A binder for the putative restriction endonuclease domain-containing protein from Nocardioides sp. faces a mixed chemical problem. The site combines a strand, helices and loops, with hydrophobic side chains lying among charged ones. The binder must cover the former while offering partners to any polar groups it takes away from water.

Target sequence: MGAVTAARSTEPRLTRADLDAMPDDGRRHELLGGSIIVSPSPGFAHQSVVTSMFRLLDAAVPADLRLLPAPFDVALPSGDVVVPDLLVARLSDFTSRDLPAPPVLVVEVLSPSTRRRDLGEKLAAYRDAGVPHYWVVDPDGPHLLAHRLVDGDYPRTDVGPDDTWATDQPFPVSVTPRDLG

Starting minibinder: GPRIVIFYYDDEDVDDLLQMARRMGRALLLNRGQIKTEAEVEKMMNEVDFYDEDGQPVIDLIIN

Computed backbone of the complex, before any changes:
Amino acid sequence: MGAVTAARSTEPRLTRADLDAMPDDGRRHELLGGSIIVSPSPGFAHQSVVTSMFRLLDAAVPADLRLLPAPFDVALPSGDVVVPDLLVARLSDFTSRDLPAPPVLVVEVLSPSTRRRDLGEKLAAYRDAGVPHYWVVDPDGPHLLAHRLVDGDYPRTDVGPDDTWATDQPFPVSVTPRDLG
Amino acid sequence: GPRIVIFYYDDEDVDDLLQMARRMGRALLLNRGQIKTEAEVEKMMNEVDFYDEDGQPVIDLIIN
Repeated sequence: MGAVTAARSTEPRLTRADLDAMPDDGRRHELLGGSIIVSPSPGFAHQSVVTSMFRLLDAAVPADLRLLPAPFDVALPSGDVVVPDLLVARLSDFTSRDLPAPPVLVVEVLSPSTRRRDLGEKLAAYRDAGVPHYWVVDPDGPHLLAHRLVDGDYPRTDVGPDDTWATDQPFPVSVTPRDLG
Repeated sequence: GPRIVIFYYDDEDVDDLLQMARRMGRALLLNRGQIKTEAEVEKMMNEVDFYDEDGQPVIDLIIN
């Protein structure tokens, strides 16, 4: 038995209904660990990396999978609702409004406001949801942290700016982080 | 406990951010059938933090 001190079953949690009731302010709203997280609009460097990664992945994604950029809600089994920068999921798993199943691949691009969350709380949420591949791109450098689900853990491969990383999972693709952005 | 956590840029207008936080707090209380007066919204706003433990600009609206 792990940590026993975390058993606060009576503490209220925010829900998907609470998230859906938030005013439309043009910001990204997520539900993570029972709390609503509101993020500012991303900047140019962030969006440049997302666009480069989109093009790289789109050229390689097989027909039974679909690549989508944010915004698009992903409802995880935990009750978390996240809006990843990029997701790849089985085409058959989508509804018209959201993805109520774990994606095959999630890509998050770091910003100063999200770094701790993307490498901590969100990483844990994706791992626990069974997301097979979680990639984090740091625009500083740039560099890629490629997590892969192995027996409930997320070992990662660190890819430096000038290194080319080739992988067959979730599908064949090669990434040279310097080319992103 | 559960929170509404708003990340913002240093150059954003604080008054606009506070109004946004207030609208979110009001929407939450209304959605849960709890809002009875503006005083309850103001009580929530009195517990707002503007920075996290690392000094990052964050409006942290704590839900009781």

Structures and outcomes alike are computed, not measured, with each effect drawn from a comparison of modelled complexes. Each round tests substitutions in the working design, the best binder so far.

## Round 1: Asn31Val

Does Asn31Val reduce binding to the target?

Prediction: Yes, sharply, and the starting design stays. Asn31, on the binder's first helix, hydrogen-bonds to target Asp18 and rests against target Ala21. Valine cannot make that bond and suits helices poorly. Either could matter, but the variant has no reliable pose to inspect.

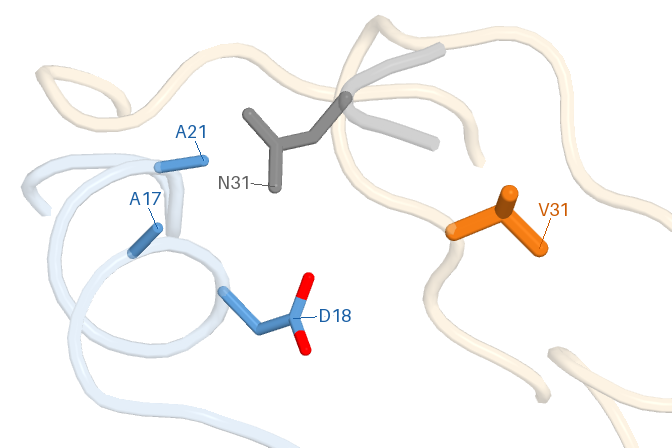
Asn31Val overlaid on the earlier pose, with the old side chain gray, the new one orange, and target Ala17, Asp18 and Ala21 blue. The close-ups each come from a single predicted structure, whose polar contacts are dashed; the text counts only contacts that most of the models share.

## Round 2: Ile4Trp/Arg32Glu

Would swapping the working design for Ile4Trp/Arg32Glu improve our hit?

Prediction: No, it is a large setback, with no dependable placement on the target. Ile4, on the binder's first strand, touches target Ile36, while helical Arg32 bonds to the target's Arg13 backbone and forms a salt bridge with Asp18. Tryptophan may crowd the interface and glutamate may repel Asp18, but their effects cannot be separated.

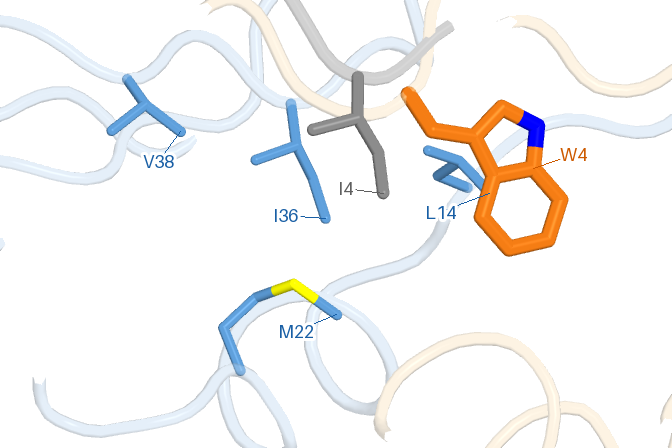
Ile4Trp overlaid on the earlier pose, beside target Leu14, Met22, Ile36 and Val38.

## Round 3: Glu12Asn

Does Glu12Asn clear the bar of binding at least as well as the working design?

Prediction: No, it falls short. Glu12, in a binder loop, forms a salt bridge with target Arg27. The shorter, neutral asparagine only grazes that arginine, suggesting that charge or reach matters here.

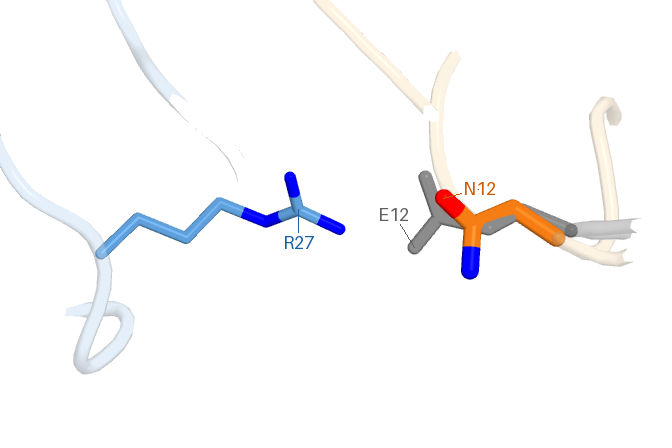
Glu12Asn beside target Arg27.

## Round 4: Asp54Gly

Is it correct to say that Asp54Gly outperforms the working design?

Prediction: No, the two are on par, and the working design stays. The binder's loop residue Asp54 pairs with target Arg116, which glycine scarcely reaches. Binder Phe7 also loses contact with target Ser113. This salt bridge seems dispensable, perhaps because binder Asp52 engages the same arginine.

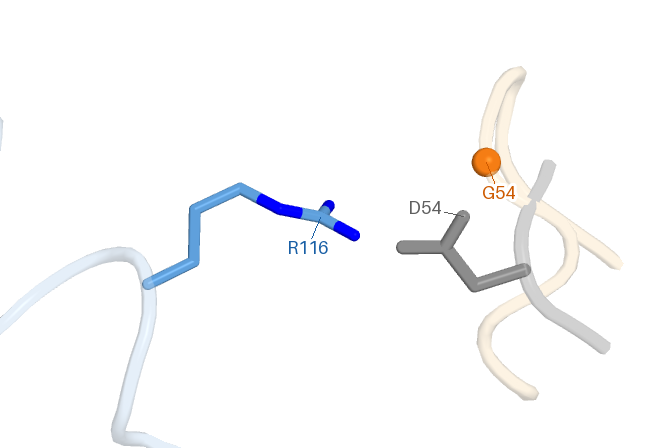
Asp54Gly beside target Arg116.

## Round 5: Arg26Pro

Does the binder hold the target better with Arg26Pro?

Prediction: No, far worse, and no trustworthy pose emerges. Binder Arg26 makes no lasting target contact, but it lies within the first helix. Proline lacks the amide hydrogen that a helix needs, so it probably disrupts the segment carrying Leu28, Asn31 and Arg32.

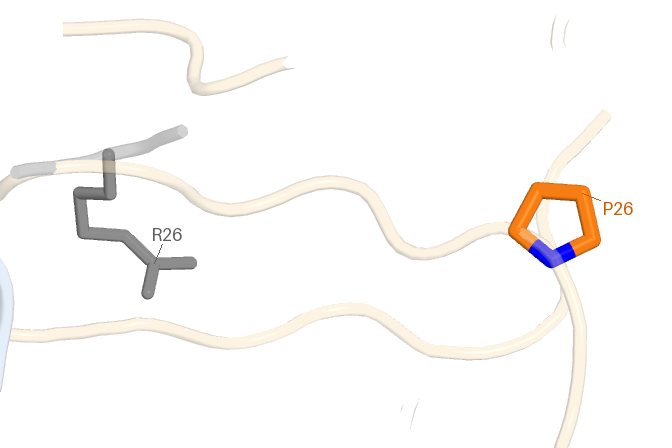
Arg26Pro overlaid on the earlier pose, with no target residue close enough to draw.

## Round 6: Arg23Met

Does Arg23Met weaken binding?

Prediction: Yes, it does. Both side chains lie against target Pro23 from the binder's first helix, but with methionine the pose shifts. Backbone-mediated hydrogen bonds disappear between binder Arg3 and target Ser35, and between binder Gln56 and target Pro112. These losses may explain the decline, though the cause of the shift is unclear.

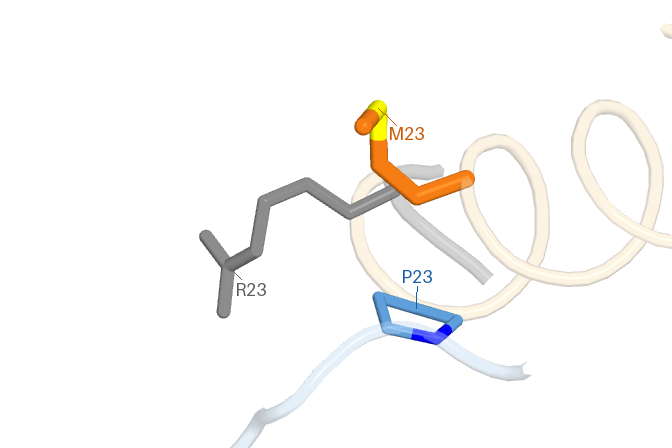
Arg23Met beside target Pro23.

## Round 7: Ile6Pro

Would exchanging the working design for Ile6Pro be an improvement?

Prediction: No, it is a severe setback that leaves the pose unresolved. Binder Ile6 leans on target Val38, and its neighbours Val5 and Phe7 pair their backbone with the target's strand. Proline probably distorts this pairing as well as replacing a useful hydrophobic side chain.

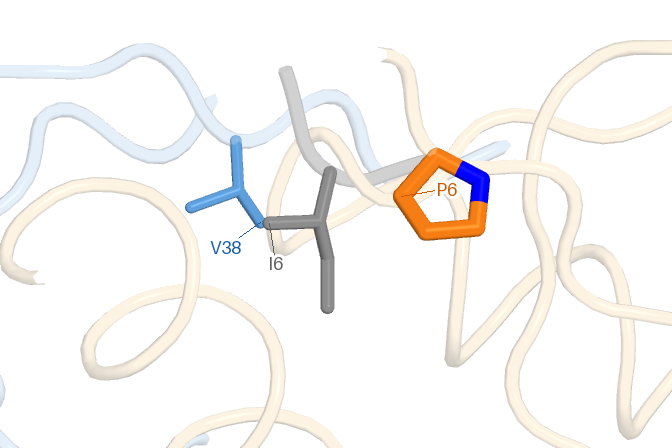
Ile6Pro overlaid on the earlier pose, beside target Val38.

## Round 8: Asp52Phe

We need a binder at least as good as the working design. Does Asp52Phe qualify?

Prediction: Yes, it surpasses it and becomes the working design. On the binder's second strand, Asp52 forms a salt bridge with target Arg116, whereas phenylalanine finds no steady partner. Binder Tyr9 gains packing against target Ser41, and Gln56 loses its bond to the target's Pro112 backbone. The contacts do not readily explain the gain, though phenylalanine's greater preference for strands may help.

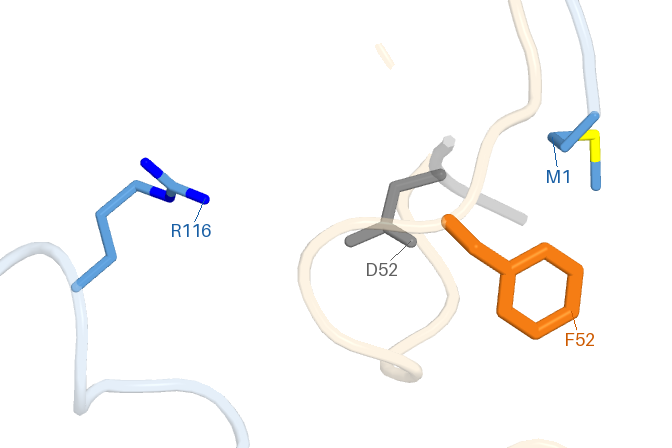
Asp52Phe beside target Met1 and Arg116.

## Round 9: Ile6Ala

Is it true that Ile6Ala outperforms the working design?

Prediction: No, it underperforms. Alanine still touches target Val38, but the binder's Met24 loses Val38 and its Met20 loses target Arg27. New contacts from binder Ile4 to target Met22, and binder Arg23 to target Pro23, apparently do not compensate. With proline also faring poorly, this position seems to favor a bulky, strand-forming hydrophobic residue.

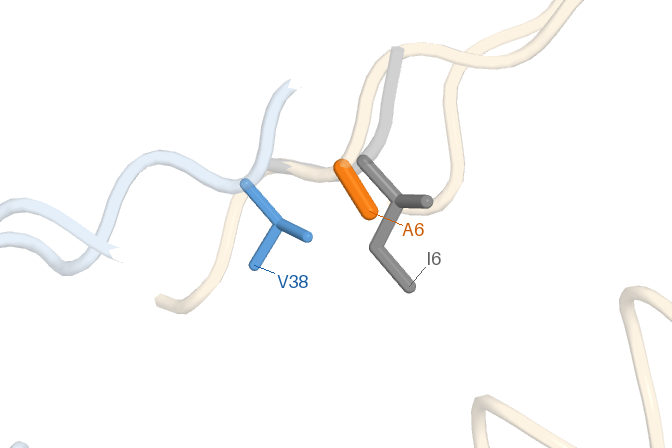
Ile6Ala beside target Val38.

## Round 10: Phe50Ala

Is binding better with Phe50Ala?

Prediction: No, it is worse. Neither residue consistently touches the target from the binder's second strand, yet binder Tyr9 loses its packing against target Ser41. The ring may support the binder's own fold.

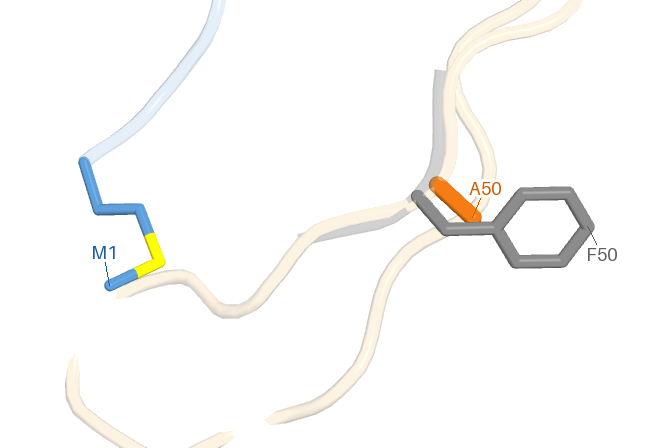
Phe50Ala beside target Met1.

## Round 11: Glu12Ala

Does Glu12Ala reduce binding?

Prediction: Yes, it reduces it. Alanine gives up the salt bridge to target Arg27 and makes no stable contact, while binder Tyr9 stops packing on target Ser41. Two shorter, neutral replacements now point to the value of glutamate here.

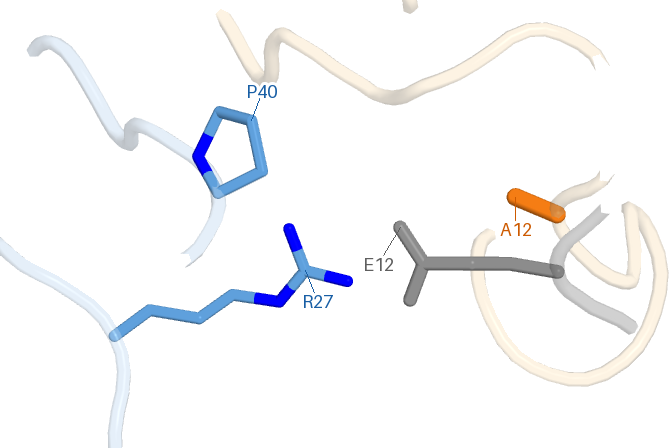
Glu12Ala beside target Arg27 and Pro40.

## Round 12: Leu28Glu

Would moving to Leu28Glu improve our hit?

Prediction: No, it is a setback. Leu28, on the binder's first helix, sits against target Leu14 and Asp18. Glutamate trades Leu14 for Met22 and brings a negative charge close to Asp18. Binder Ile4 and Ala27 gain contacts with target Met22 and Pro23 respectively, while Tyr9 loses packing on target Ser41. Repulsion and lost hydrophobic contact plausibly dominate.

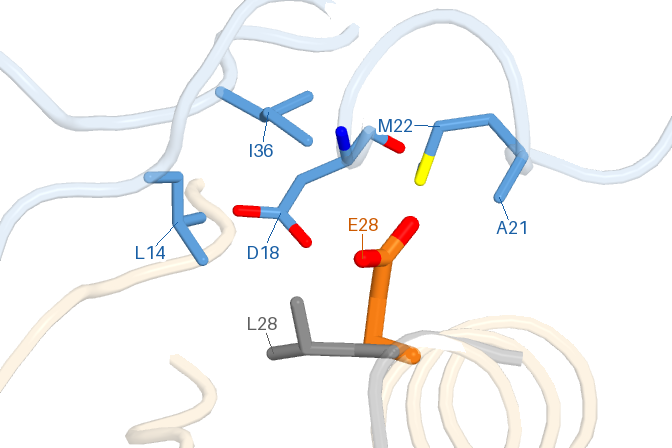
Leu28Glu among target Leu14, Asp18, Ala21, Met22 and Ile36.

## Round 13: Pro2Tyr/Arg26Val

Does Pro2Tyr/Arg26Val meet the standard set by the working design?

Prediction: Yes, it exceeds it, and both substitutions carry forward. At the start of the binder's first strand, tyrosine keeps proline's contacts with target Pro12 and Leu14 and adds Arg13. Helical Val26, like arginine, has no regular target partner. Binder Arg3 and Arg32 lose hydrogen bonds to target Ser35 and Arg13 respectively. The broader ring may help, but neither substitution can be credited alone.

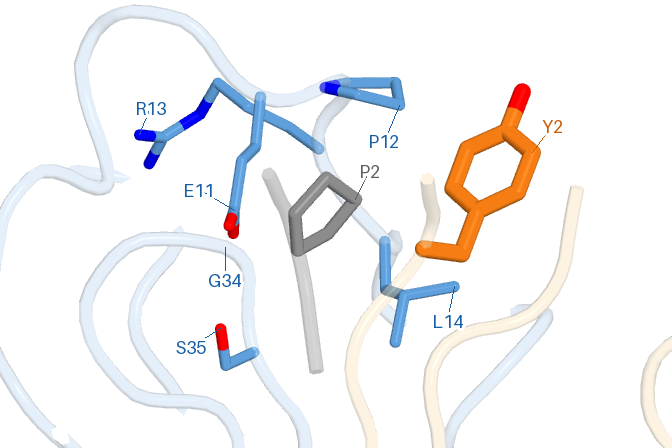
Pro2Tyr beside target Glu11, Pro12, Arg13, Leu14, Gly34 and Ser35.

## Round 14: Asp10Glu

Is it correct that Asp10Glu binds better than the working design?

Prediction: No, it underperforms. Both acids sit in a binder loop without a persistent target contact, so the contacts offer no explanation. Aspartate may suit the loop's shape better.

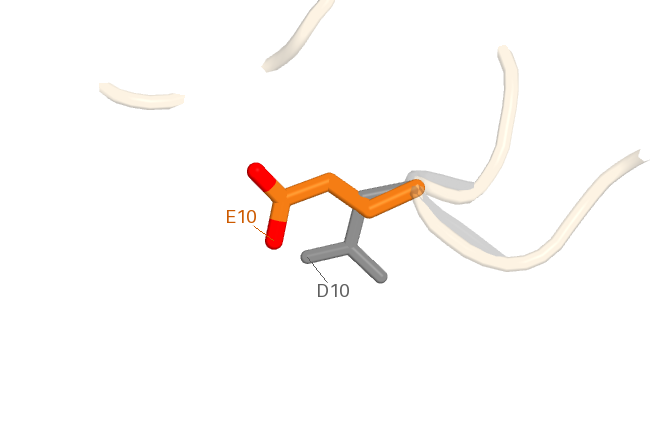
Asp10Glu, with no target residue close enough to draw.

## Round 15: Tyr2His/Tyr51Arg

Does the binder do better with Tyr2His/Tyr51Arg?

Prediction: No, it does worse. Histidine keeps target Leu14 but loses Pro12 and Arg13, while position 51, on the binder's second strand, has no steady target contact either way. Binder Gln56 loses its bond to the target's Ser113 backbone, although Ile4 gains target Met22 and Phe7 gains target Arg27 and Ser113. The smaller ring may be responsible, but so may Arg51.

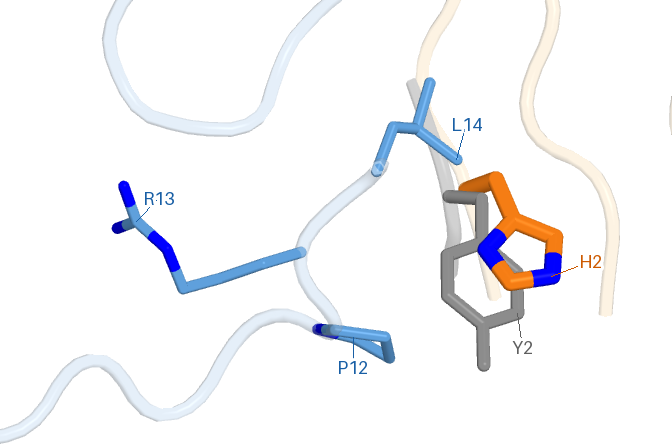
Tyr2His beside target Pro12, Arg13 and Leu14.

## Round 16: Leu30Ala

Does Leu30Ala reduce binding to the target?

Prediction: No, it increases it, and the substitution is kept. Neither side chain holds a target contact from the binder's first helix. Binder Arg3, Phe7 and Ala27 gain packing on target Ser35, Ser113 and Ala21 respectively, while Tyr2, Ile4 and Asn31 lose it on target Arg13, Ile36 and Ala21. Alanine may let the helix settle differently, but this exchange gives no clear cause.

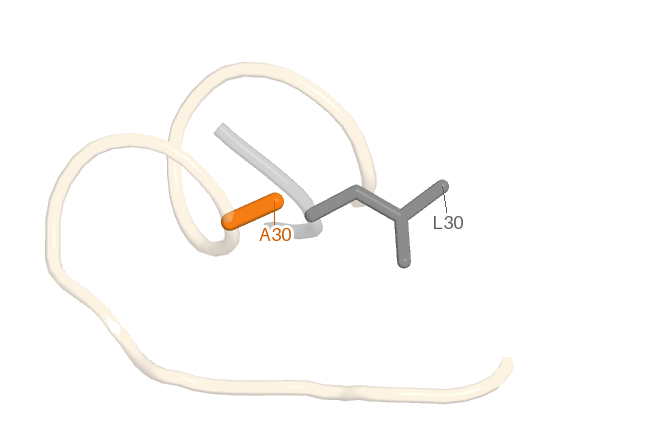
Leu30Ala, with no target residue close enough to draw.

## What the target wants

The best design overall carries Pro2Tyr/Arg26Val/Leu30Ala/Asp52Phe. It is predicted to bind far better than the start, with a confidently modelled interface.

Final sequence: GYRIVIFYYDDEDVDDLLQMARRMGVALLANRGQIKTEAEVEKMMNEVDFYFEDGQPVIDLIIN

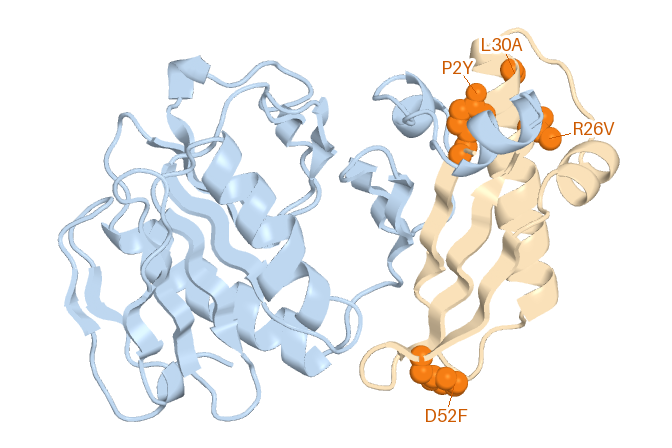
The final complex, with the target pale blue, the binder pale orange and the side chains that differ from the start as orange spheres.

The predictions favor an intact binder strand in which Arg3, Val5 and Phe7 pair their backbone with target Ile36 and Val38. Its hydrophobic side chains cover the target: Tyr2 on Pro12 and Leu14, Val5 and Phe7 on Ile37, and Ile6 on Val38. In the following loop, Tyr9 meets target Pro40 and Ser41, and position 12 favors a long acid facing target Arg27.

Along the binder's helix, the favored arrangement puts Met20 against target Asp25 and Arg27, Met24 against Met22, Pro23 and Val38, and hydrophobic Leu28 against Leu14. Target Asp18 appears to want a hydrogen-bond donor at binder position 31 and a positive charge at 32, although the latter is never tested alone. The salt bridges to target Arg116 each seem expendable.

The predictions argue against proline within the binder's pairing strand or first helix, an acid near target Asp18, and trimming binder Ile6. They also favor keeping the binder's Asp10, Arg23 and Phe50, while allowing a small residue at position 30, so side chains with little or no target contact still deserve care.